Reading a nanobody's interface with GroES, mutant by mutant

The target is GroES, the co-chaperonin that caps the GroEL folding chamber, here from Clostridiales Family XVII Incertae Sedis.

Target sequence: MELRPLSDHVIIKPIVEEKTVAGIVLPDTAHDQLGRGEVVAVGSGRLLENGTRAQLEVHVGEVVLYAADAGMKVRLENQDYLLLRESDIMAVMAPAKVPA

The binder is a 117-residue nanobody, numbered sequentially along its chain, which starts as: QVQLAESGGGLVQPGGSLRLSCSASGGISSIALMGWYRQAPGKQRELVASIAMLLTSATNYADSVKGRFTISRDNVEKRVYLEMNNLKPEDTAVYYCNARVFGIDYWGQGTQVTVSS

The two are predicted to dock like this:
Amino acid sequence: MELRPLSDHVIIKPIVEEKTVAGIVLPDTAHDQLGRGEVVAVGSGRLLENGTRAQLEVHVGEVVLYAADAGMKVRLENQDYLLLRESDIMAVMAPAKVPA
Amino acid sequence: QVQLAESGGGLVQPGGSLRLSCSASGGISSIALMGWYRQAPGKQRELVASIAMLLTSATNYADSVKGRFTISRDNVEKRVYLEMNNLKPEDTAVYYCNARVFGIDYWGQGTQVTVSS
């Protein structure tokens, strides 16, 4: 089954366990305001007035921080996904670096 | 966690074709992206092609291989393939299978592709 996001939508797979991402330990607060997830699909971009599309800043395979409680939960094939707008994504975390 | 095994490399004349295969095992249900990278002597490892593994099969290609190489996948077997056509000497490199899971890259051992007269 395929699910293709439209416009500036992004689908992520949430990271539900607390762990170090890219060597950074994320703060644990009483009310978590940021979620973590891996981008699994991106839309074609928001259609602009000149007929072209604004390319999204995120790409499949990137780990992102997003606004907590943002987006819509989607469950497919026993896996949970979150459908977000690009504006719900606050940061892209760098991938783990290969040691020198 | 994820283990990758490549096959299909070899020696071929310019203009020839090869098909690389990569199979994934281990914790494979979480793989978001698979692809092929290559590294020639004295050069940095570079992306050749990638394919999304969840929800879509979106592909991405390096400009130098567009129109000549095709990446594809078998979701049931968790395999990816790279069809390489019209090979050129500059395609000579070790080709590595890659899988990305939550921002962590896993790599195969690499397979040598040599394009020479």

The site spans several GroES strands and nearby loops. At the outset, the binder's CDR1 rests on target Glu38 and Val60, CDR2 meets target Leu3, Ile11, Val40 and Tyr81, and CDR3 reaches target Lys13, Ile15, Glu38 and Gly61.

Every structure and binding effect here is predicted by computation, not measured. All mutations are in the binder, and each mutant is built on and compared with the reference, the best design so far.

What does p.Arg100His + p.Val101Arg do in CDR3?

Prediction: affinity falls sharply. In the reference, Arg100 lies against target Gly61, and Val101 grazes target Glu38. Arginine near a glutamate might seem attractive, but the mutant cannot be placed reliably on GroES, so there are no new contacts to explain the loss.

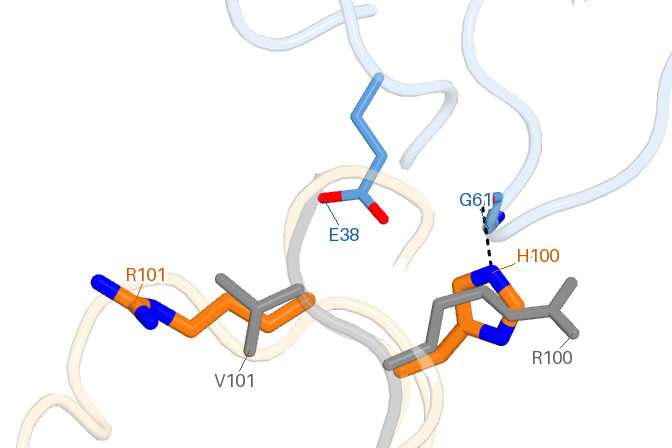
p.Arg100His + p.Val101Arg beside target Glu38 and Gly61, with old side chains gray, new ones orange and target residues blue. Dashes in these pictures mark polar contacts in a single prediction; the text follows the consensus of the predictions, so the two can differ.

How about p.Ala32His in CDR1 + p.Leu55Asn in CDR2?

Prediction: the pair greatly destabilizes the complex, and its arrangement becomes uncertain. Ala32 sits against target Glu38. Leu55 makes a backbone-to-backbone hydrogen bond with target Leu3 and nestles among target Ile11, Val40 and Tyr81. A polar asparagine plausibly suits that greasy patch poorly, though histidine may also crowd position 32.

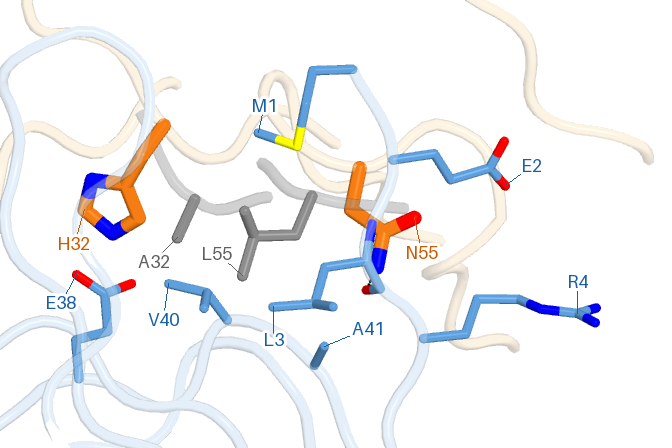
p.Leu55Asn + p.Ala32His near target Leu3, Glu38 and Val40.

What follows from p.Ser30Arg + p.Ala52Leu + p.Phe102Arg, one in each CDR?

Prediction: binding is much weaker, with no dependable binding geometry. Ser30 only brushes target Lys13 and Glu38, as Ala52 does target Val60. Phe102 leans on target Lys13, Ile15 and Glu38, with a backbone hydrogen bond to the last. Arginines near that lysine could be repelled, one possible cause among several.

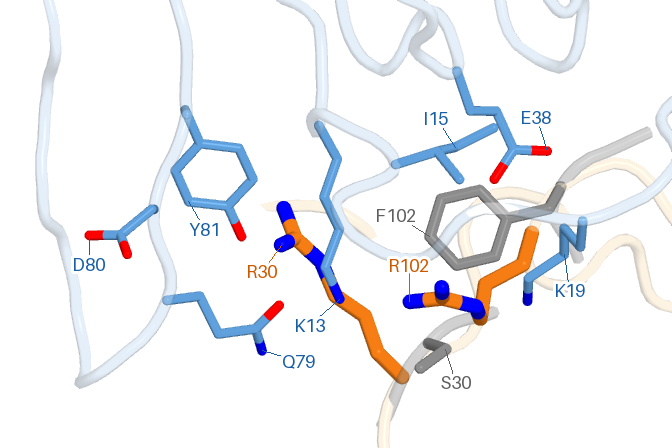
p.Phe102Arg + p.Ser30Arg laid onto the reference pose, near target Lys13, Ile15 and Glu38.

What happens with p.Arg100His + p.Asp105Met?

Prediction: affinity rises, and this mutant becomes the reference. His100 keeps arginine's contact with target Gly61 and adds a hydrogen bond to its backbone, while binder Phe102 stops packing against target Glu38. Neither aspartate nor methionine at 105 holds a steady contact. The new bond is a tempting explanation, but His100 also appeared in the first mutant, so Met105 may matter too.

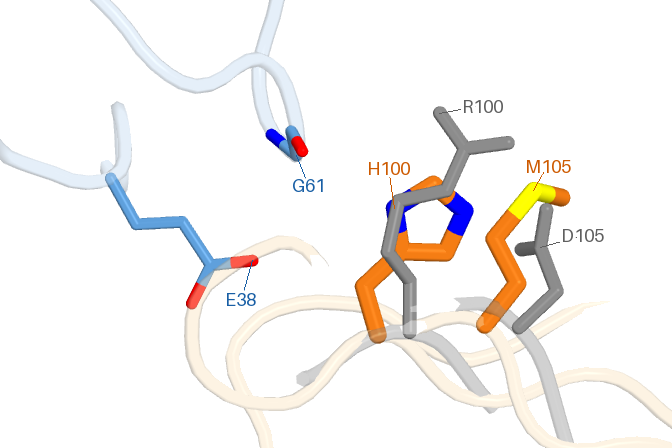
p.Arg100His + p.Asp105Met with target Glu38 and Gly61.

Where does p.Leu55Phe + p.Ala58Glu + p.Val101Arg lead?

Prediction: the trio boosts binding and is carried forward. Phe55 retains leucine's backbone bond and packing partners, and also packs against target Leu3, Val74 and Leu76. The ring probably fills this hydrophobic patch more completely. Glu58, unlike alanine, skims target Val42 and Val60; Arg101, like valine, hardly reaches target Glu38. Elsewhere, binder Ser30 gains a hydrogen bond to target Tyr81, and binder Ala32 and Ala52 settle against target Val40 and Val60, respectively.

Notice that His100 and Arg101, so unfavorable together in the first mutant, now coexist in the reference. The surrounding sequence evidently matters.

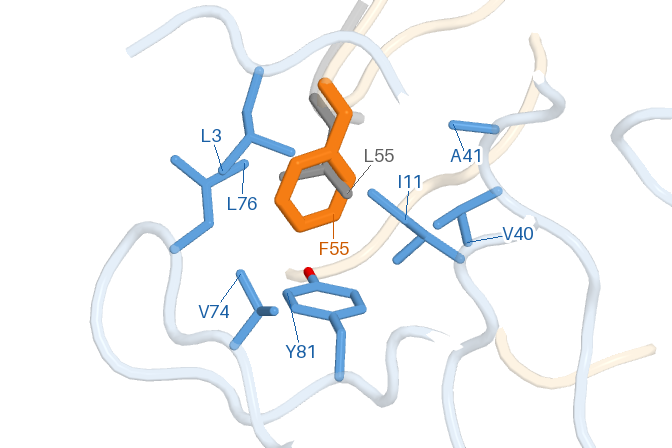
p.Leu55Phe among target Leu3, Ile11, Val40, Val74, Leu76 and Tyr81.

What is the effect of p.Ser30Gly + p.Leu54Lys?

Prediction: this combination is very harmful. Glycine has no hydroxyl, and Ser30's bond to target Tyr81 disappears. Leu54 lies snugly on target Val40, Leu76 and Tyr81, whereas Lys54 only grazes target Val40, Glu77 and Tyr81. Binder Phe55 also loses target Val74. A charged side chain seems a poor fit for this nonpolar surface.

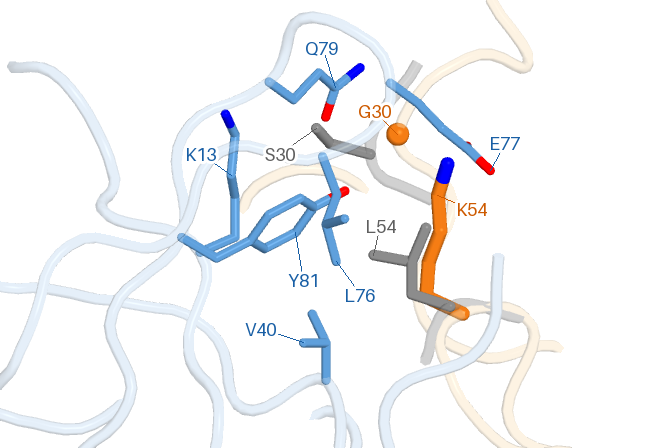
p.Leu54Lys + p.Ser30Gly near target Val40, Leu76, Glu77 and Tyr81.

And p.Leu54Gln + p.Phe55Arg + p.Phe102Asn?

Prediction: affinity drops steeply, and no convincing complex emerges. Leu54 and Phe55 cover the target's hydrophobic patch, and Phe102 rests on target Lys13. All become polar or charged, which likely removes much of the benefit of burying nonpolar surface.

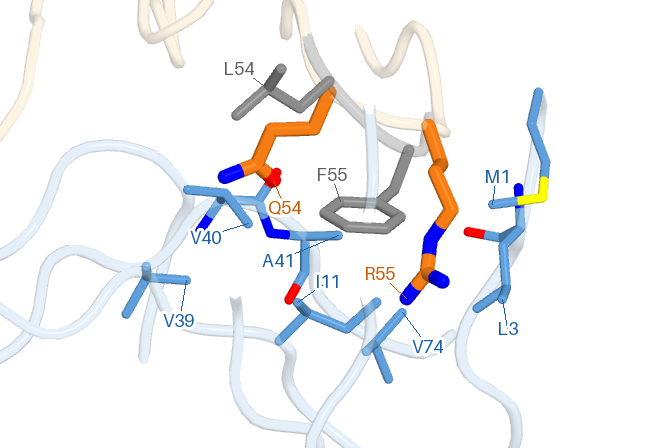
p.Phe55Arg + p.Leu54Gln laid onto the reference pose, near target Leu3, Ile11, Val40 and Val74.

How does p.Ser30Ala + p.Gly103Asn compare?

Prediction: it diminishes binding greatly. Ala30 cannot hydrogen-bond to target Tyr81 as serine does. Asn103 keeps glycine's backbone bond to target Glu38 and adds contact with target Ile15. Around them, binder His100 trades its bond to target Gly61 for one to Glu38, and binder Phe102 gains target Gln79. Binder Ala32 loses target Glu38, and binder Phe55 loses target Val74. The added contacts apparently do not repay the lost ones.

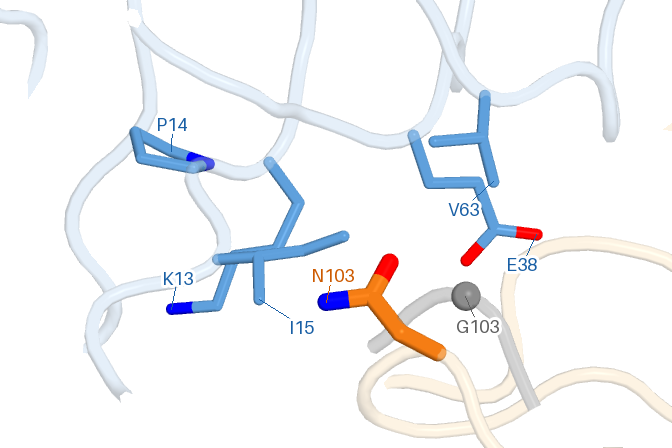
p.Gly103Asn with target Lys13, Ile15, Glu38 and Val63.

What comes of p.Leu33Trp + p.His100Tyr + p.Gly103Arg?

Prediction: the complex is strongly destabilized, leaving the binder's position unresolved. Leu33 packs against target Val60, His100 bonds to target Gly61, and Gly103's backbone bonds to target Glu38. Every replacement is larger, so crowding is a reasonable guess.

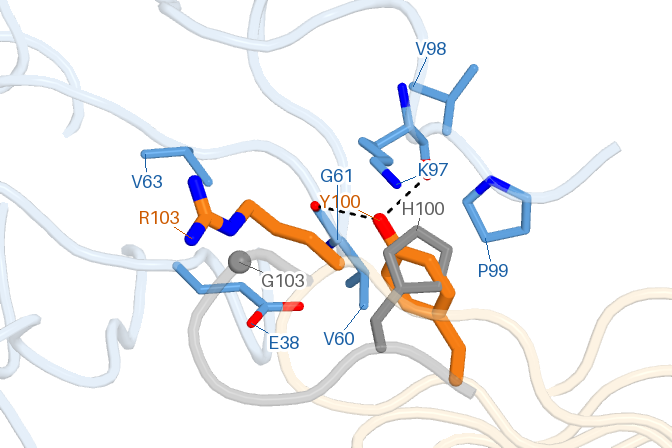
p.Gly103Arg + p.His100Tyr near target Glu38, Val60 and Gly61.

What should we expect from p.Ser29His + p.Leu54Asn + p.Phe102Val?

Prediction: a large fall in affinity, without a trustworthy structure. In CDR1, Ser29 touches target Gln79. Asparagine would put an amide on Leu54's nonpolar seat, and valine may be too short to reach target Lys13 as Phe102 does. Their shares of the loss cannot be separated.

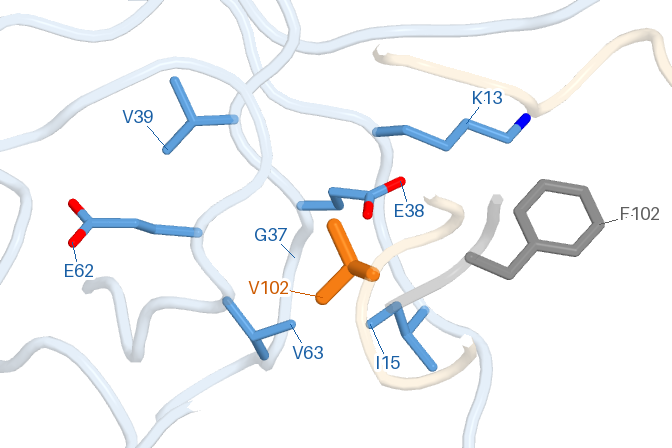
p.Phe102Val laid onto the reference pose, near target Lys13, Ile15 and Glu38.

What does p.Ala32Thr + p.Phe55Trp bring?

Prediction: binding weakens drastically, and the nanobody finds no well-defined placement. Ala32 fits against target Glu38 and Val40, where a branched threonine may lack room. Tryptophan is aromatic like Phe55, but could overfill the patch between target Leu3 and Leu76. Either might suffice.

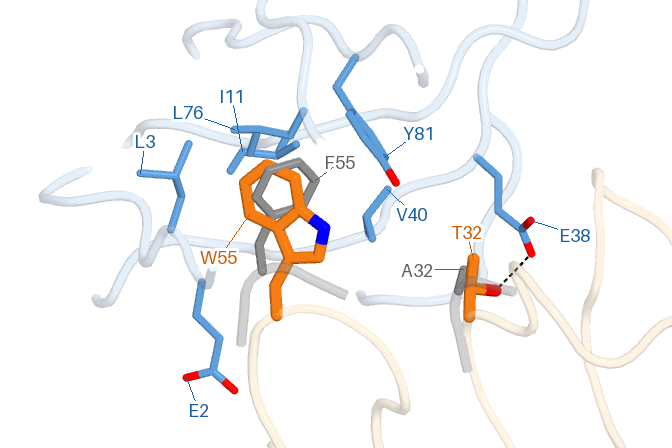
p.Phe55Trp + p.Ala32Thr near target Leu3, Ile11, Glu38, Val40 and Leu76.

How does p.Ser29Ala + p.Ser30Thr + p.Arg101Asn fare?

Prediction: it is harmful, though less severely. Ala29 gives up serine's contact with target Gln79. Thr30 loses the bond to target Tyr81, instead touching target Lys13 and Gln79 and making a backbone hydrogen bond with Lys13. Asn101 also bonds to that lysine, where arginine merely brushed target Glu38, and binder Met105 meets target Ala96. The new bonds seem not to compensate, perhaps because exposed lysine is already well served by water.

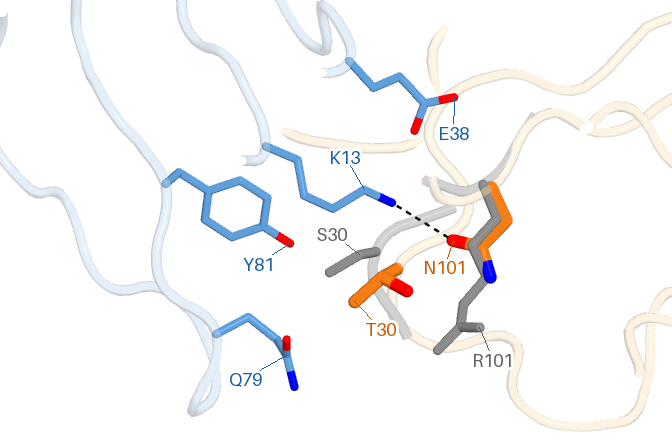
p.Ser30Thr + p.Arg101Asn with target Lys13, Glu38, Gln79 and Tyr81.

What about p.Ala32Leu + p.Leu54Val + p.His100Thr?

Prediction: these mutations sharply diminish binding and leave the docking in doubt. Leucine adds bulk where Ala32 meets target Glu38 and Val40. Valine shortens Leu54's reach toward target Leu76 and Tyr81, and threonine may not span His100's distance to target Gly61. Shape probably matters here as well as polarity.

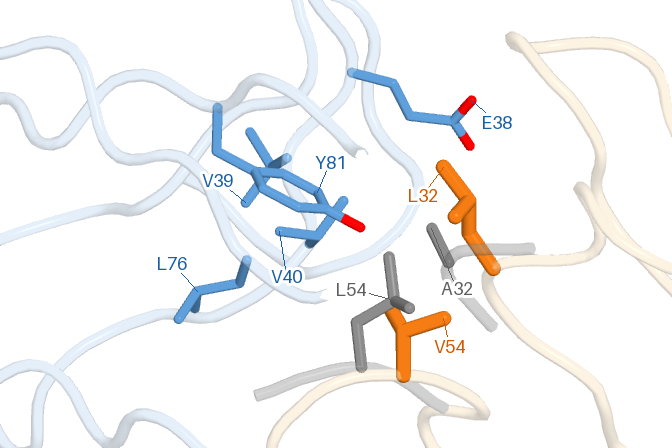
p.Ala32Leu + p.Leu54Val near target Glu38, Val40, Leu76 and Tyr81.

What changes with p.Ser29Arg + p.Leu54Met?

Prediction: affinity falls. Arg29 only skims target Glu77 and Gln79, where serine sat against Gln79. Met54 keeps target Val40 and Tyr81 but misses Leu76. Binder Ser30 loses its bond to target Tyr81, and binder Ala32 and Phe55 lose target Val40 and Val74, respectively. Flexible methionine may preserve leucine's greasiness without its fit.

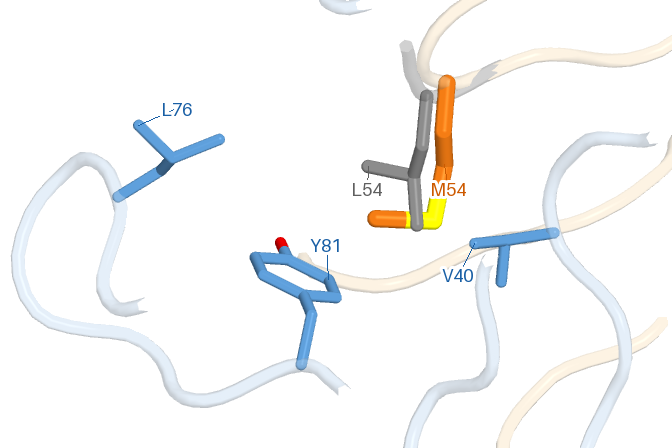
p.Leu54Met with target Val40, Leu76 and Tyr81.

What results from p.Leu54Phe + p.Gly103Tyr?

Prediction: the pair is highly destabilizing, and the modelled arrangement is unreliable. A ring may not fit Leu54's place on target Val40, Leu76 and Tyr81. Gly103 holds its backbone close to target Glu38, and tyrosine could obstruct that approach or restrict the loop.

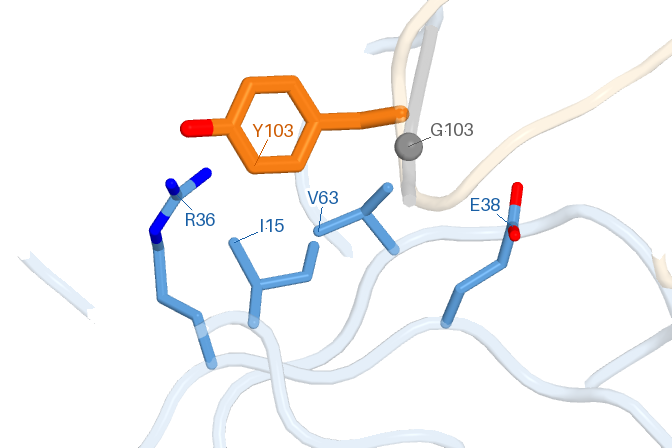
p.Gly103Tyr laid onto the reference pose, near target Ile15, Arg36, Glu38 and Val63.

What does p.Ser29Thr + p.Phe102Leu do?

Prediction: it strengthens binding and becomes the reference. Thr29 touches target Gln79 as serine did. Leu102 preserves both phenylalanine's packing on target Lys13 and its backbone bond to target Glu38. Binder Ser30 now packs on Lys13 too, but such similar contacts do little to explain the gain or assign it to either mutation.

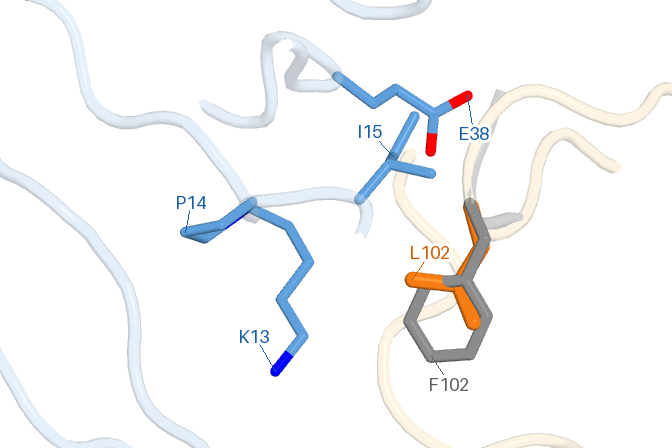
p.Phe102Leu with target Lys13, Pro14, Ile15 and Glu38.

This mutant is the best overall, with predicted affinity far above the start. It carries p.Ser29Thr + p.Leu55Phe + p.Ala58Glu + p.Arg100His + p.Val101Arg + p.Phe102Leu + p.Asp105Met.

Final sequence: QVQLAESGGGLVQPGGSLRLSCSASGGITSIALMGWYRQAPGKQRELVASIAMLFTSETNYADSVKGRFTISRDNVEKRVYLEMNNLKPEDTAVYYCNAHRLGIMYWGQGTQVTVSS

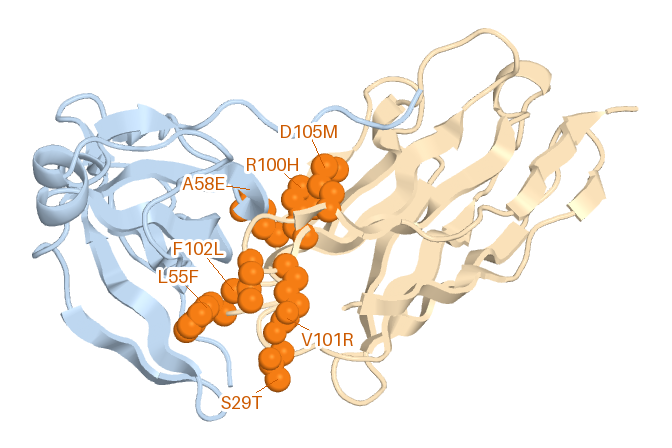
The whole final complex, with the target pale blue, the binder pale orange and side chains that differ from the start as orange spheres.

Its confidently modelled interface also involves the framework. Binder Tyr37, Arg45 and Trp107 rest on target Val98, the latter two also on Pro99, and binder Arg73 forms a salt bridge with target Glu2. In CDR2, Thr56 lies against target Arg4. No mutant tests these positions.

So what does this GroES site want? Mutations always came in groups, so each preference is an inference. The predictions favor binder Leu54 and Phe55 covering the hydrophobic patch of target Leu3, Ile11, Val40, Val74, Leu76 and Tyr81. In CDR1 they favor a small hydroxyl-bearing residue at 29, serine at 30 bonding to target Tyr81, alanine at 32 and leucine at 33. In CDR3 they favor histidine at 100 bonding to target Gly61, leucine or phenylalanine at 102 against target Lys13, and glycine at 103, with the backbones of 102 and 103 bonding to target Glu38.

They argue against polar or charged side chains at 54, 55 and 102, reshaping Leu54, enlarging Phe55 to tryptophan, adding bulk at 32 or 103, and trading established contacts for new ones at the edge.